# Fitting a minibinder to a bacterial peptidoglycan-associated protein

The site on this bacterial peptidoglycan-associated protein poses a problem of mixed chemistry. Small hydrophobic patches on a helix and its neighbouring strands lie among charged and polar groups. A binder has to cover the greasy parts while leaving the polar ones with a partner or access to water. All structures and binding outcomes here are computed predictions, not experimental measurements.

Target sequence: MKSFFQICLILLVGSVFINCQNKKIAAPTSNYSLQSVYFDYDQDFIRGDATGSMQGNAGYLKQHPNTTVTIEGNCDSRGTNEYNLALGQRRATSSKNYLVNLGISPSRMNTVSYGEEKQVCYNNNESCWQRNRRVDLRR

Starting binder, 65 residues: MSLREEARRKALEYIAAGLSDDMTILGKMVYQMASNPNVSDDKLRRAFSQVKKIGDKKLAEQAAQ

Computed backbone of the complex, before any changes:
Amino acid sequence: MKSFFQICLILLVGSVFINCQNKKIAAPTSNYSLQSVYFDYDQDFIRGDATGSMQGNAGYLKQHPNTTVTIEGNCDSRGTNEYNLALGQRRATSSKNYLVNLGISPSRMNTVSYGEEKQVCYNNNESCWQRNRRVDLRR
Amino acid sequence: MSLREEARRKALEYIAAGLSDDMTILGKMVYQMASNPNVSDDKLRRAFSQVKKIGDKKLAEQAAQ
């Protein structure tokens, strides 16, 4: 007599696991887009406030599994061209490594640095420099 | 010599010369770009041109010491 109750419990547990797996593989949100990621002065680590942008970038790449992107590192204009080229490359590499940890294959991501050569803002103030301290993701 | 062959050769030269930590990063960047067919020749040429200007100057300075 207990066998029916035990069988129902096992089937319910199995259904929960199947449903959890199905939820995990449910269609991703349709609103993922590639987003720039911003950095503090002279830093190449991913800030805590960039988590949402990086999850969005990973989501986009998971939605488009055959897409390769270029991660383009950029700096504000303070410092030498050599220093900023290397800093931009470190920013691009940090961003790539972050996405690898979110499950994106390294073979899908290229890195390049433009250093200070691709400014999006030219004023000498913090709000402008912040806009330039970024990586862009390009397909 | 093709663009990709030249870029790889110069990148290895900059790395082997031990010019600076930054030049090692930039040499590795150029080498990886030149070795990856998904990187366009235009992107490689632009990046290699910037790195070559710096790297060749540093090689010349090293040779003058």

The binder presents its second and third helices. On helix 2, I25 and L26 lie against the target helix around A86, while M29 and M33 reach V112 on a target strand. On helix 3, R46 meets the target's Y114 and Q50 its L85. The binder's S20 and K58 engage target E82.

Each mutant is built on and compared with the current lead, the best design so far, which at first is the starting binder. Edits always refer to binder residues.

## Helix 2 and the target helix

I25Y+A47Q is a much poorer predicted binder than the start. I25 had rested against the target's A86, Q89 and R90, while A47 only grazed its V112. Both replacements add bulk and a polar group. The mutant has no reliably modelled position on the target, so the contacts cannot say which edit matters.

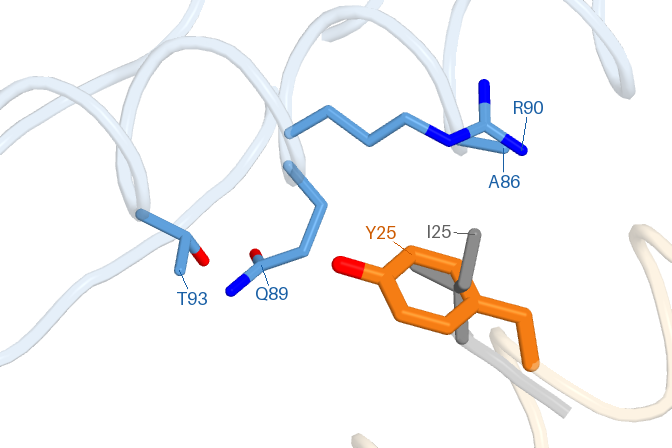
I25Y near target A86, Q89, R90 and T93, with the old side chain in gray, the new one in orange and target residues in blue. The close-ups each come from a single predicted structure, whose polar contacts are dashed; only those that persist from model to model count as bonds in the text.

D22A+R46Q comes out far behind in the prediction. D22 had formed a salt bridge with the target's R90, though it also sat near the like-charged E82. R46 had lain against target Y114 and the like-charged K118. Neutralizing both could ease repulsion, but it also sacrifices the bridge and shortens both side chains. No dependable complex emerges to separate these effects.

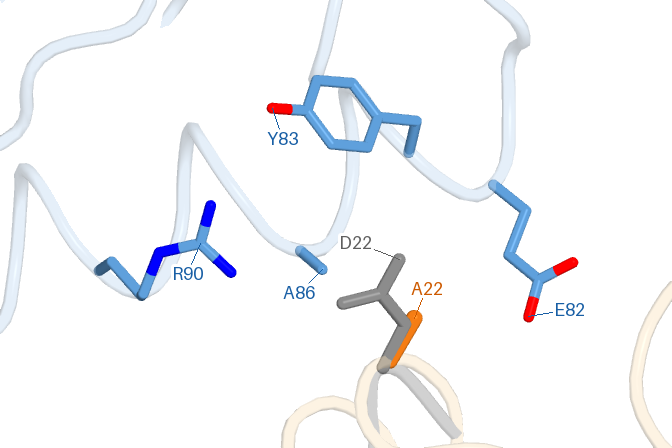
D22A with target E82, Y83, A86 and R90.

With I25Y+S35N+D41E+K43D, the design is again a far poorer predicted binder. Neither S35 nor D41 had a steady target contact, and K43 only brushed the target's T70, E72 and Y114. The tyrosine alters an established contact and the aspartate reverses a charge, but the placement is too uncertain to blame either.

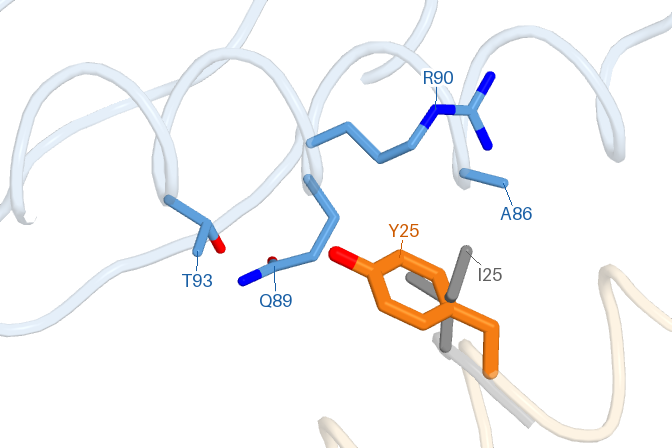
I25Y beside target A86, Q89, R90 and T93.

D22K+M29L+K43H+I54H also falls far behind in the prediction. Lysine puts a positive charge where D22 paired with target R90. Leucine is shorter and more branched than M29, which spanned target Q89, V112 and S113, and histidine is more polar than I54, which leaned on target E82. Any of these might hurt, and the complex is not resolved well enough to choose.

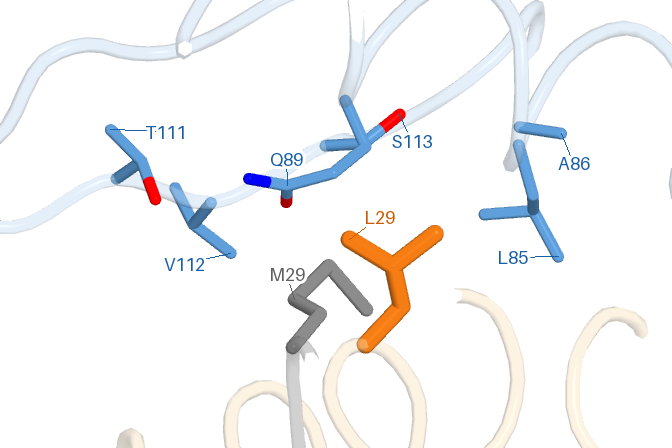
M29L among target L85, A86, Q89 and T111 to S113.

I25V+V39L+K43A+R46M is a poorer predicted binder, by a more moderate margin. The smaller V25 still touches the target's A86 and Q89 but no longer reaches R90. L39 gives up the valine's contact with target N110 and merely skims T70, while A43 has no steady partner. M46 keeps target Y114 and leaves K118. The thinner coverage plausibly outweighs any relief from repulsion.

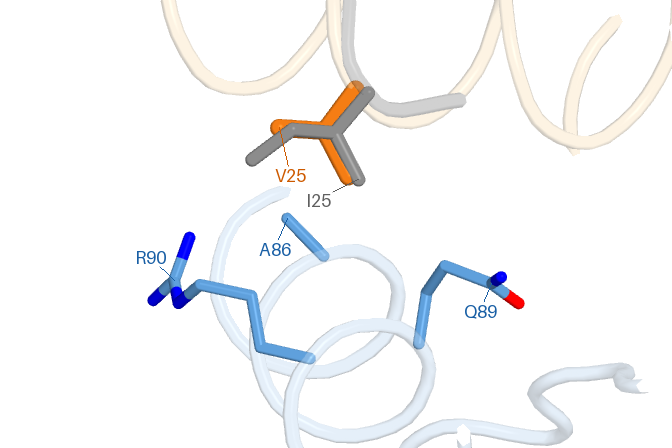
I25V with target A86, Q89 and R90.

## The hydrophobic patch and its rim

The prediction puts L26E+N38P+K43Q+K58Y far behind. L26 had covered the target's L85 and A86, a nonpolar spot where a carboxylate would be costly to bury. Tyrosine cannot reproduce the salt bridge from K58 to target E82, and proline restricts the binder's loop. These remain suspicions, since the mutant finds no trustworthy placement.

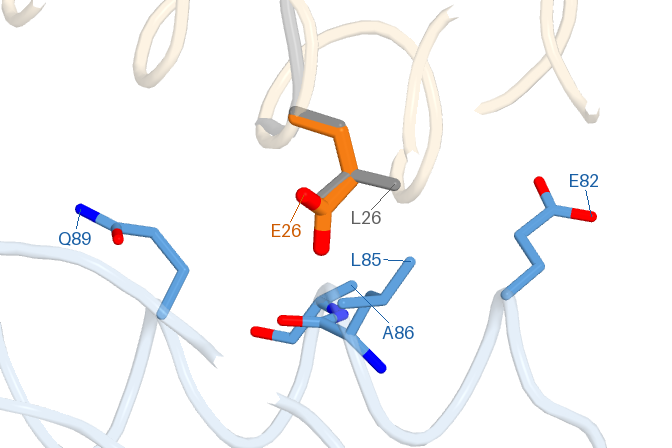
L26E, laid onto the current lead's pose, with target E82, L85, A86 and Q89.

S20Y+M23A+L26F+M29N makes a much poorer predicted binder. It replaces the small serine that hydrogen-bonded to target E82, trims a methionine that grazed the same residue, and sets a rigid ring over target L85 and A86. It also puts a short amide where M29 stretched to the target strand. With the binding geometry uncertain, no single edit can be singled out.

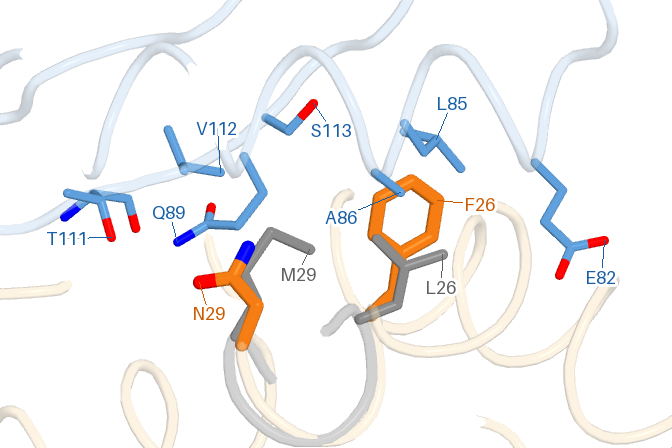
M29N and L26F, laid onto the current lead's pose, near target L85, A86, Q89 and V112.

I25L+N38Q comes out behind in the prediction. L25 touches the same target residues as isoleucine did: A86, Q89 and R90. Q38 gains a hydrogen bond and packing with target T68, which asparagine hardly reached. The contacts do not explain the decline, a reminder that an extra hydrogen bond need not improve a design.

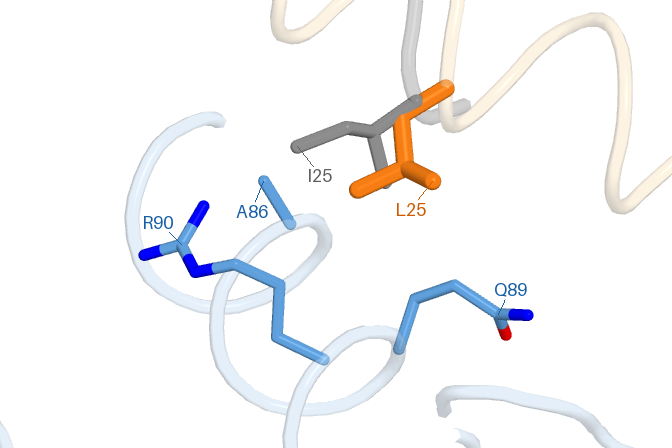
I25L against target A86, Q89 and R90.

L26W+N38S+K43E+I54V is a far poorer predicted binder. Tryptophan needs much more room than leucine over the target's L85 and A86, while valine offers less surface to its E82. Glutamate brings a negative charge near target E72, and serine shortens a marginal loop contact. The model gives no reliable arrangement in which to weigh these changes.

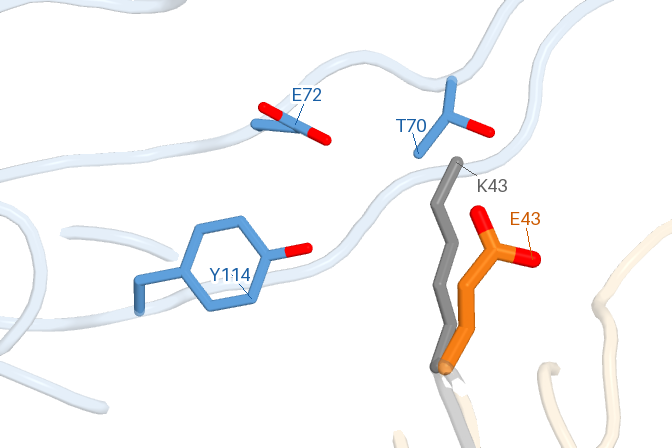
K43E, laid onto the current lead's pose, with target T70, E72 and Y114.

For L26N+A47V, the prediction is again far behind the current lead. Asparagine is close to leucine in size but polar, and the side chains of target L85 and A86 offer it no hydrogen bonds. Valine adds branching beside target V112. Lost hydrophobic cover is a reasonable guess, though there is no credible complex to confirm it.

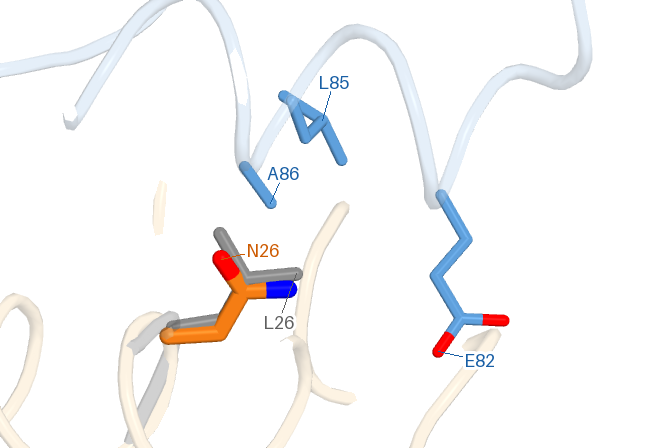
L26N, laid onto the current lead's pose, with target E82, L85 and A86.

D22M+M23Q proves a much poorer predicted binder, with no settled position on the target. Methionine cannot keep the aspartate's salt bridge to target R90, and glutamine adds polarity near target E82. Alanine, lysine and methionine at position 22 have now all accompanied large losses. That hints at a role for the aspartate, although it was never changed alone.

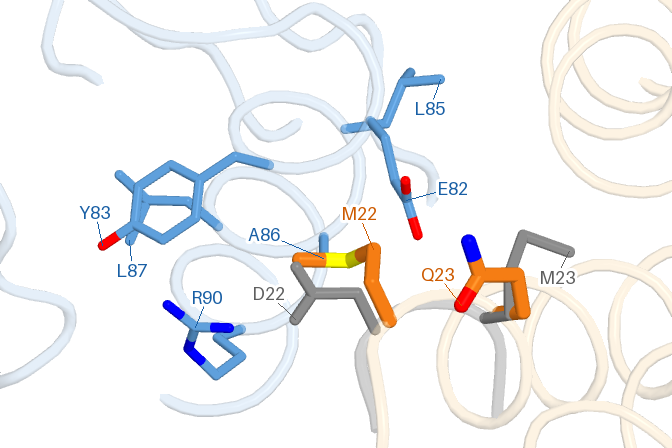
D22M and M23Q, laid onto the current lead's pose, near target E82, A86 and R90.

## Helix 3 and the surface around target Y114

R46K+Q50M comes out far ahead in the prediction. Q50 had touched only the target's L85, whereas M50 reaches across L85, Y114 and E117. A flexible, nonpolar chain probably suits this surface, which links the target's helix to its loop. K46 keeps the contact with target Y114 and no longer sits against the like-charged K118. Either change could contribute, and both are carried forward in what is now the current lead.

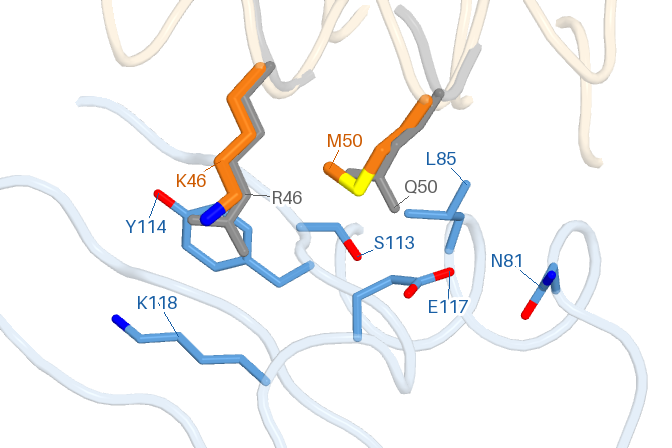
Q50M and R46K with target L85, Y114, E117 and K118.

L26V+K43E is a much poorer predicted binder than this new lead, in which K43 rests on target T70 and forms a salt bridge with E72. E43 instead hydrogen-bonds to T70 and pairs with target R138. V26 still touches target L85 and A86, but the binder's K46 loses target Y114. The smaller valine or a shift of helix 3 may be responsible, and the replacement salt bridge does not make up the difference.

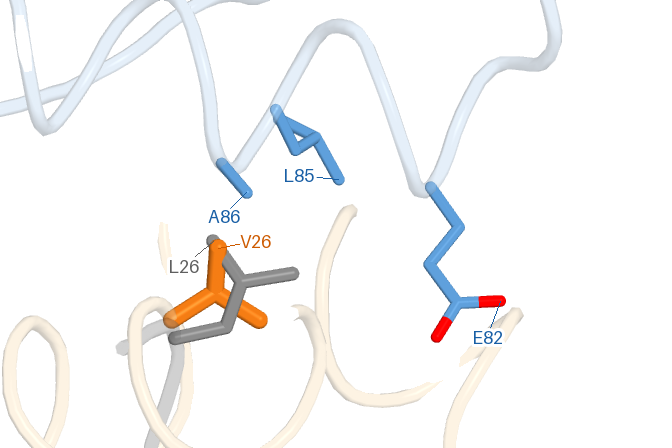
L26V with target E82, L85 and A86.

I25L+M50I lands far behind in the prediction. I50 keeps the target's L85 and E117 but misses Y114, as might be expected of a shorter, branched chain. L25 loses target R90, and the unchanged L26 loses target A86. Both replacements are hydrophobic, so the result suggests that reach and shape matter as well as greasiness.

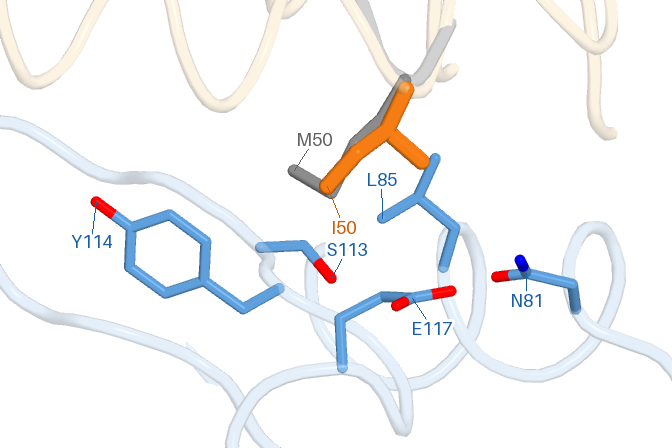
M50I near target L85, Y114 and E117.

## The target strands and the edges of the site

M23R+N38S is a far poorer predicted binder, and its placement is uncertain. M23 had only a glancing contact with target E82, as N38 had with target T68, S107 and N110. Arginine might seem a natural partner for E82, but no such pairing can be established. These faint contacts leave the size of the loss unexplained.

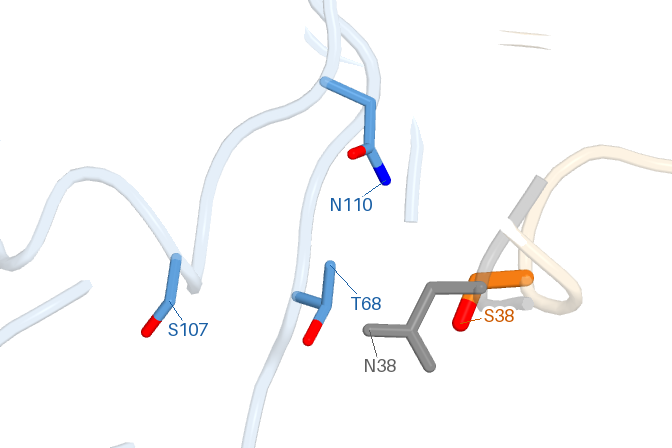
N38S near target T68, S107 and N110.

I25Y+M33K+K43D+A47Q comes out ahead in the prediction, and all four edits enter the current lead. Y25 covers the target's A86, Q89 and R90, as isoleucine did. K33 trades methionine's packing on target V112 for hydrogen bonds to Q89 and T111, including the T111 backbone. D43 gives up the salt bridge to target E72, but hydrogen-bonds to T70 and touches V112. Q47 lies against target V112 and S113 and bonds to the S113 backbone.

Elsewhere, the binder's M23 and N38 gain backbone hydrogen bonds with target E82 and N110, respectively. D22 loses its bridge to target R90, so that pairing is dispensable here, and M29 withdraws from the target strand. The polar network along the strands plausibly compensates, though no edit can be credited alone. I25Y, A47Q and K43D all appeared in much poorer mutants of the start, so their effects evidently depend on the surrounding sequence.

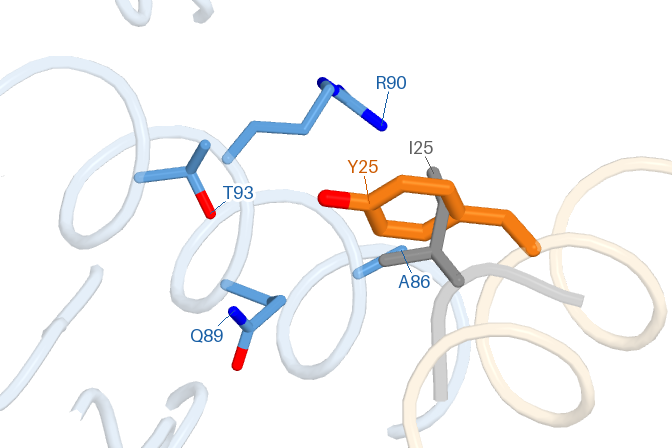
I25Y with target A86, Q89, R90 and T93.

M23E+K33Q gives a much poorer predicted binder. E23 keeps the backbone hydrogen bond with target E82 but loses methionine's packing, and it brings an acid near an acid. The shorter, neutral Q33 retains only the bond to the target's T111 backbone. The binder's N36 and V39 pick up target N110, but D43 loses its bond to target T70, and I54 and K58 lose packing on target N81 and E82. The interface appears to shift and loosen.

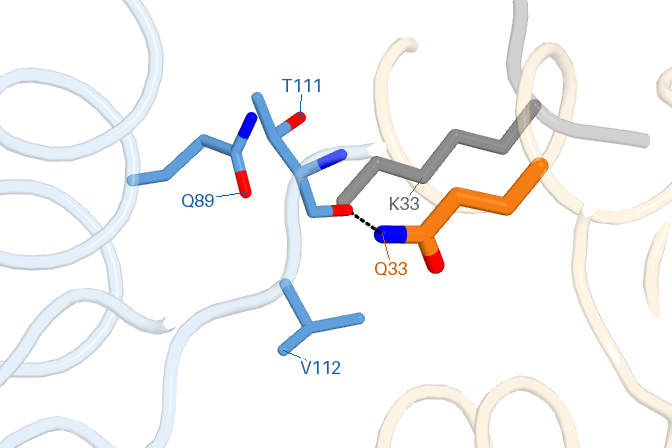
K33Q with target Q89, T111 and V112.

K46M+Q47V finishes far behind in the prediction. K46 had both packed against and hydrogen-bonded to target Y114, whereas M46 moves to V112. V47 also touches target V112, but has no side-chain group to bond with the S113 backbone. Hydrogen bonds from the binder's K33 to target Q89, N38 to N110 and D43 to T70 vanish too. D43 gains a contact with target N110, and K53 a salt bridge with target E117, but these seem inadequate compensation for the polar network.

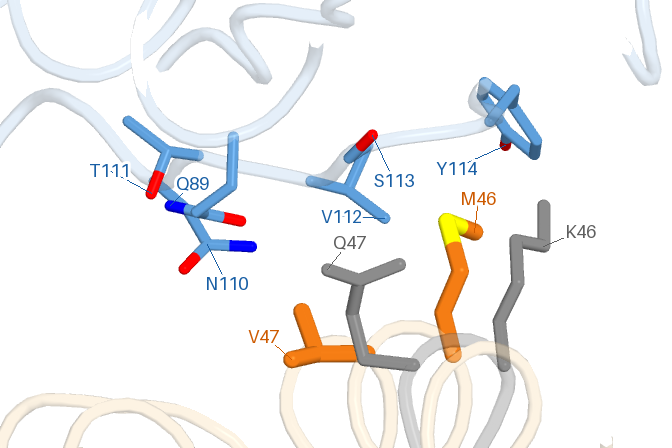
Q47V and K46M near target V112, S113 and Y114.

## What this target wants from a binder

The best design overall is I25Y+M33K+K43D+R46K+A47Q+Q50M. It is a far better predicted binder than the start, and its interface is modelled with confidence.

Final sequence: MSLREEARRKALEYIAAGLSDDMTYLGKMVYQKASNPNVSDDDLRKQFSMVKKIGDKKLAEQAAQ

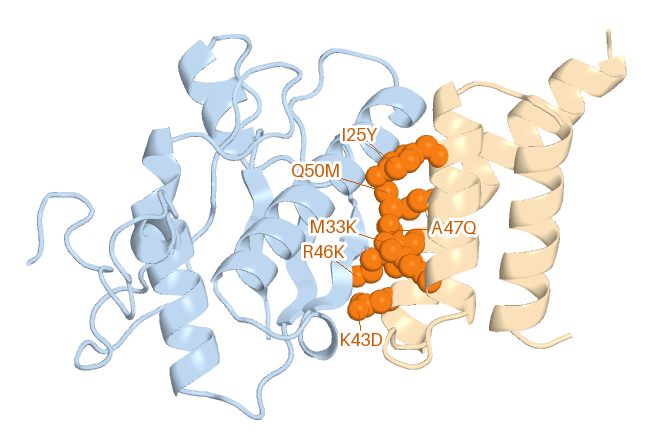
The whole final complex, with the target in pale blue, the binder in pale orange and side chains that differ from the start as orange spheres.

The predictions favor a hydrophobic center of well-fitted side chains. Leucine at binder position 26 covers target L85 and A86, and methionine at 50 extends from L85 to Y114 and E117. Position 25 needs enough surface to span target A86, Q89 and R90, which tyrosine supplies in the final context, with M29 alongside on Q89.

Along the target strands and loop, the predictions favor hydrogen-bonding side chains: lysine at binder position 33 for Q89 and T111, aspartate at 43 for T70, glutamine at 47 for the S113 backbone, and lysine at 46 for Y114. Around target E82, they favor keeping the binder's S20, D22, M23, I54 and K58.

They argue against replacing L26, shortening or branching M50, putting a charge at position 23, and exchanging the strand-facing polar residues for greasy ones. Because every mutant combines edits, these preferences are best read as belonging to this particular combination of side chains.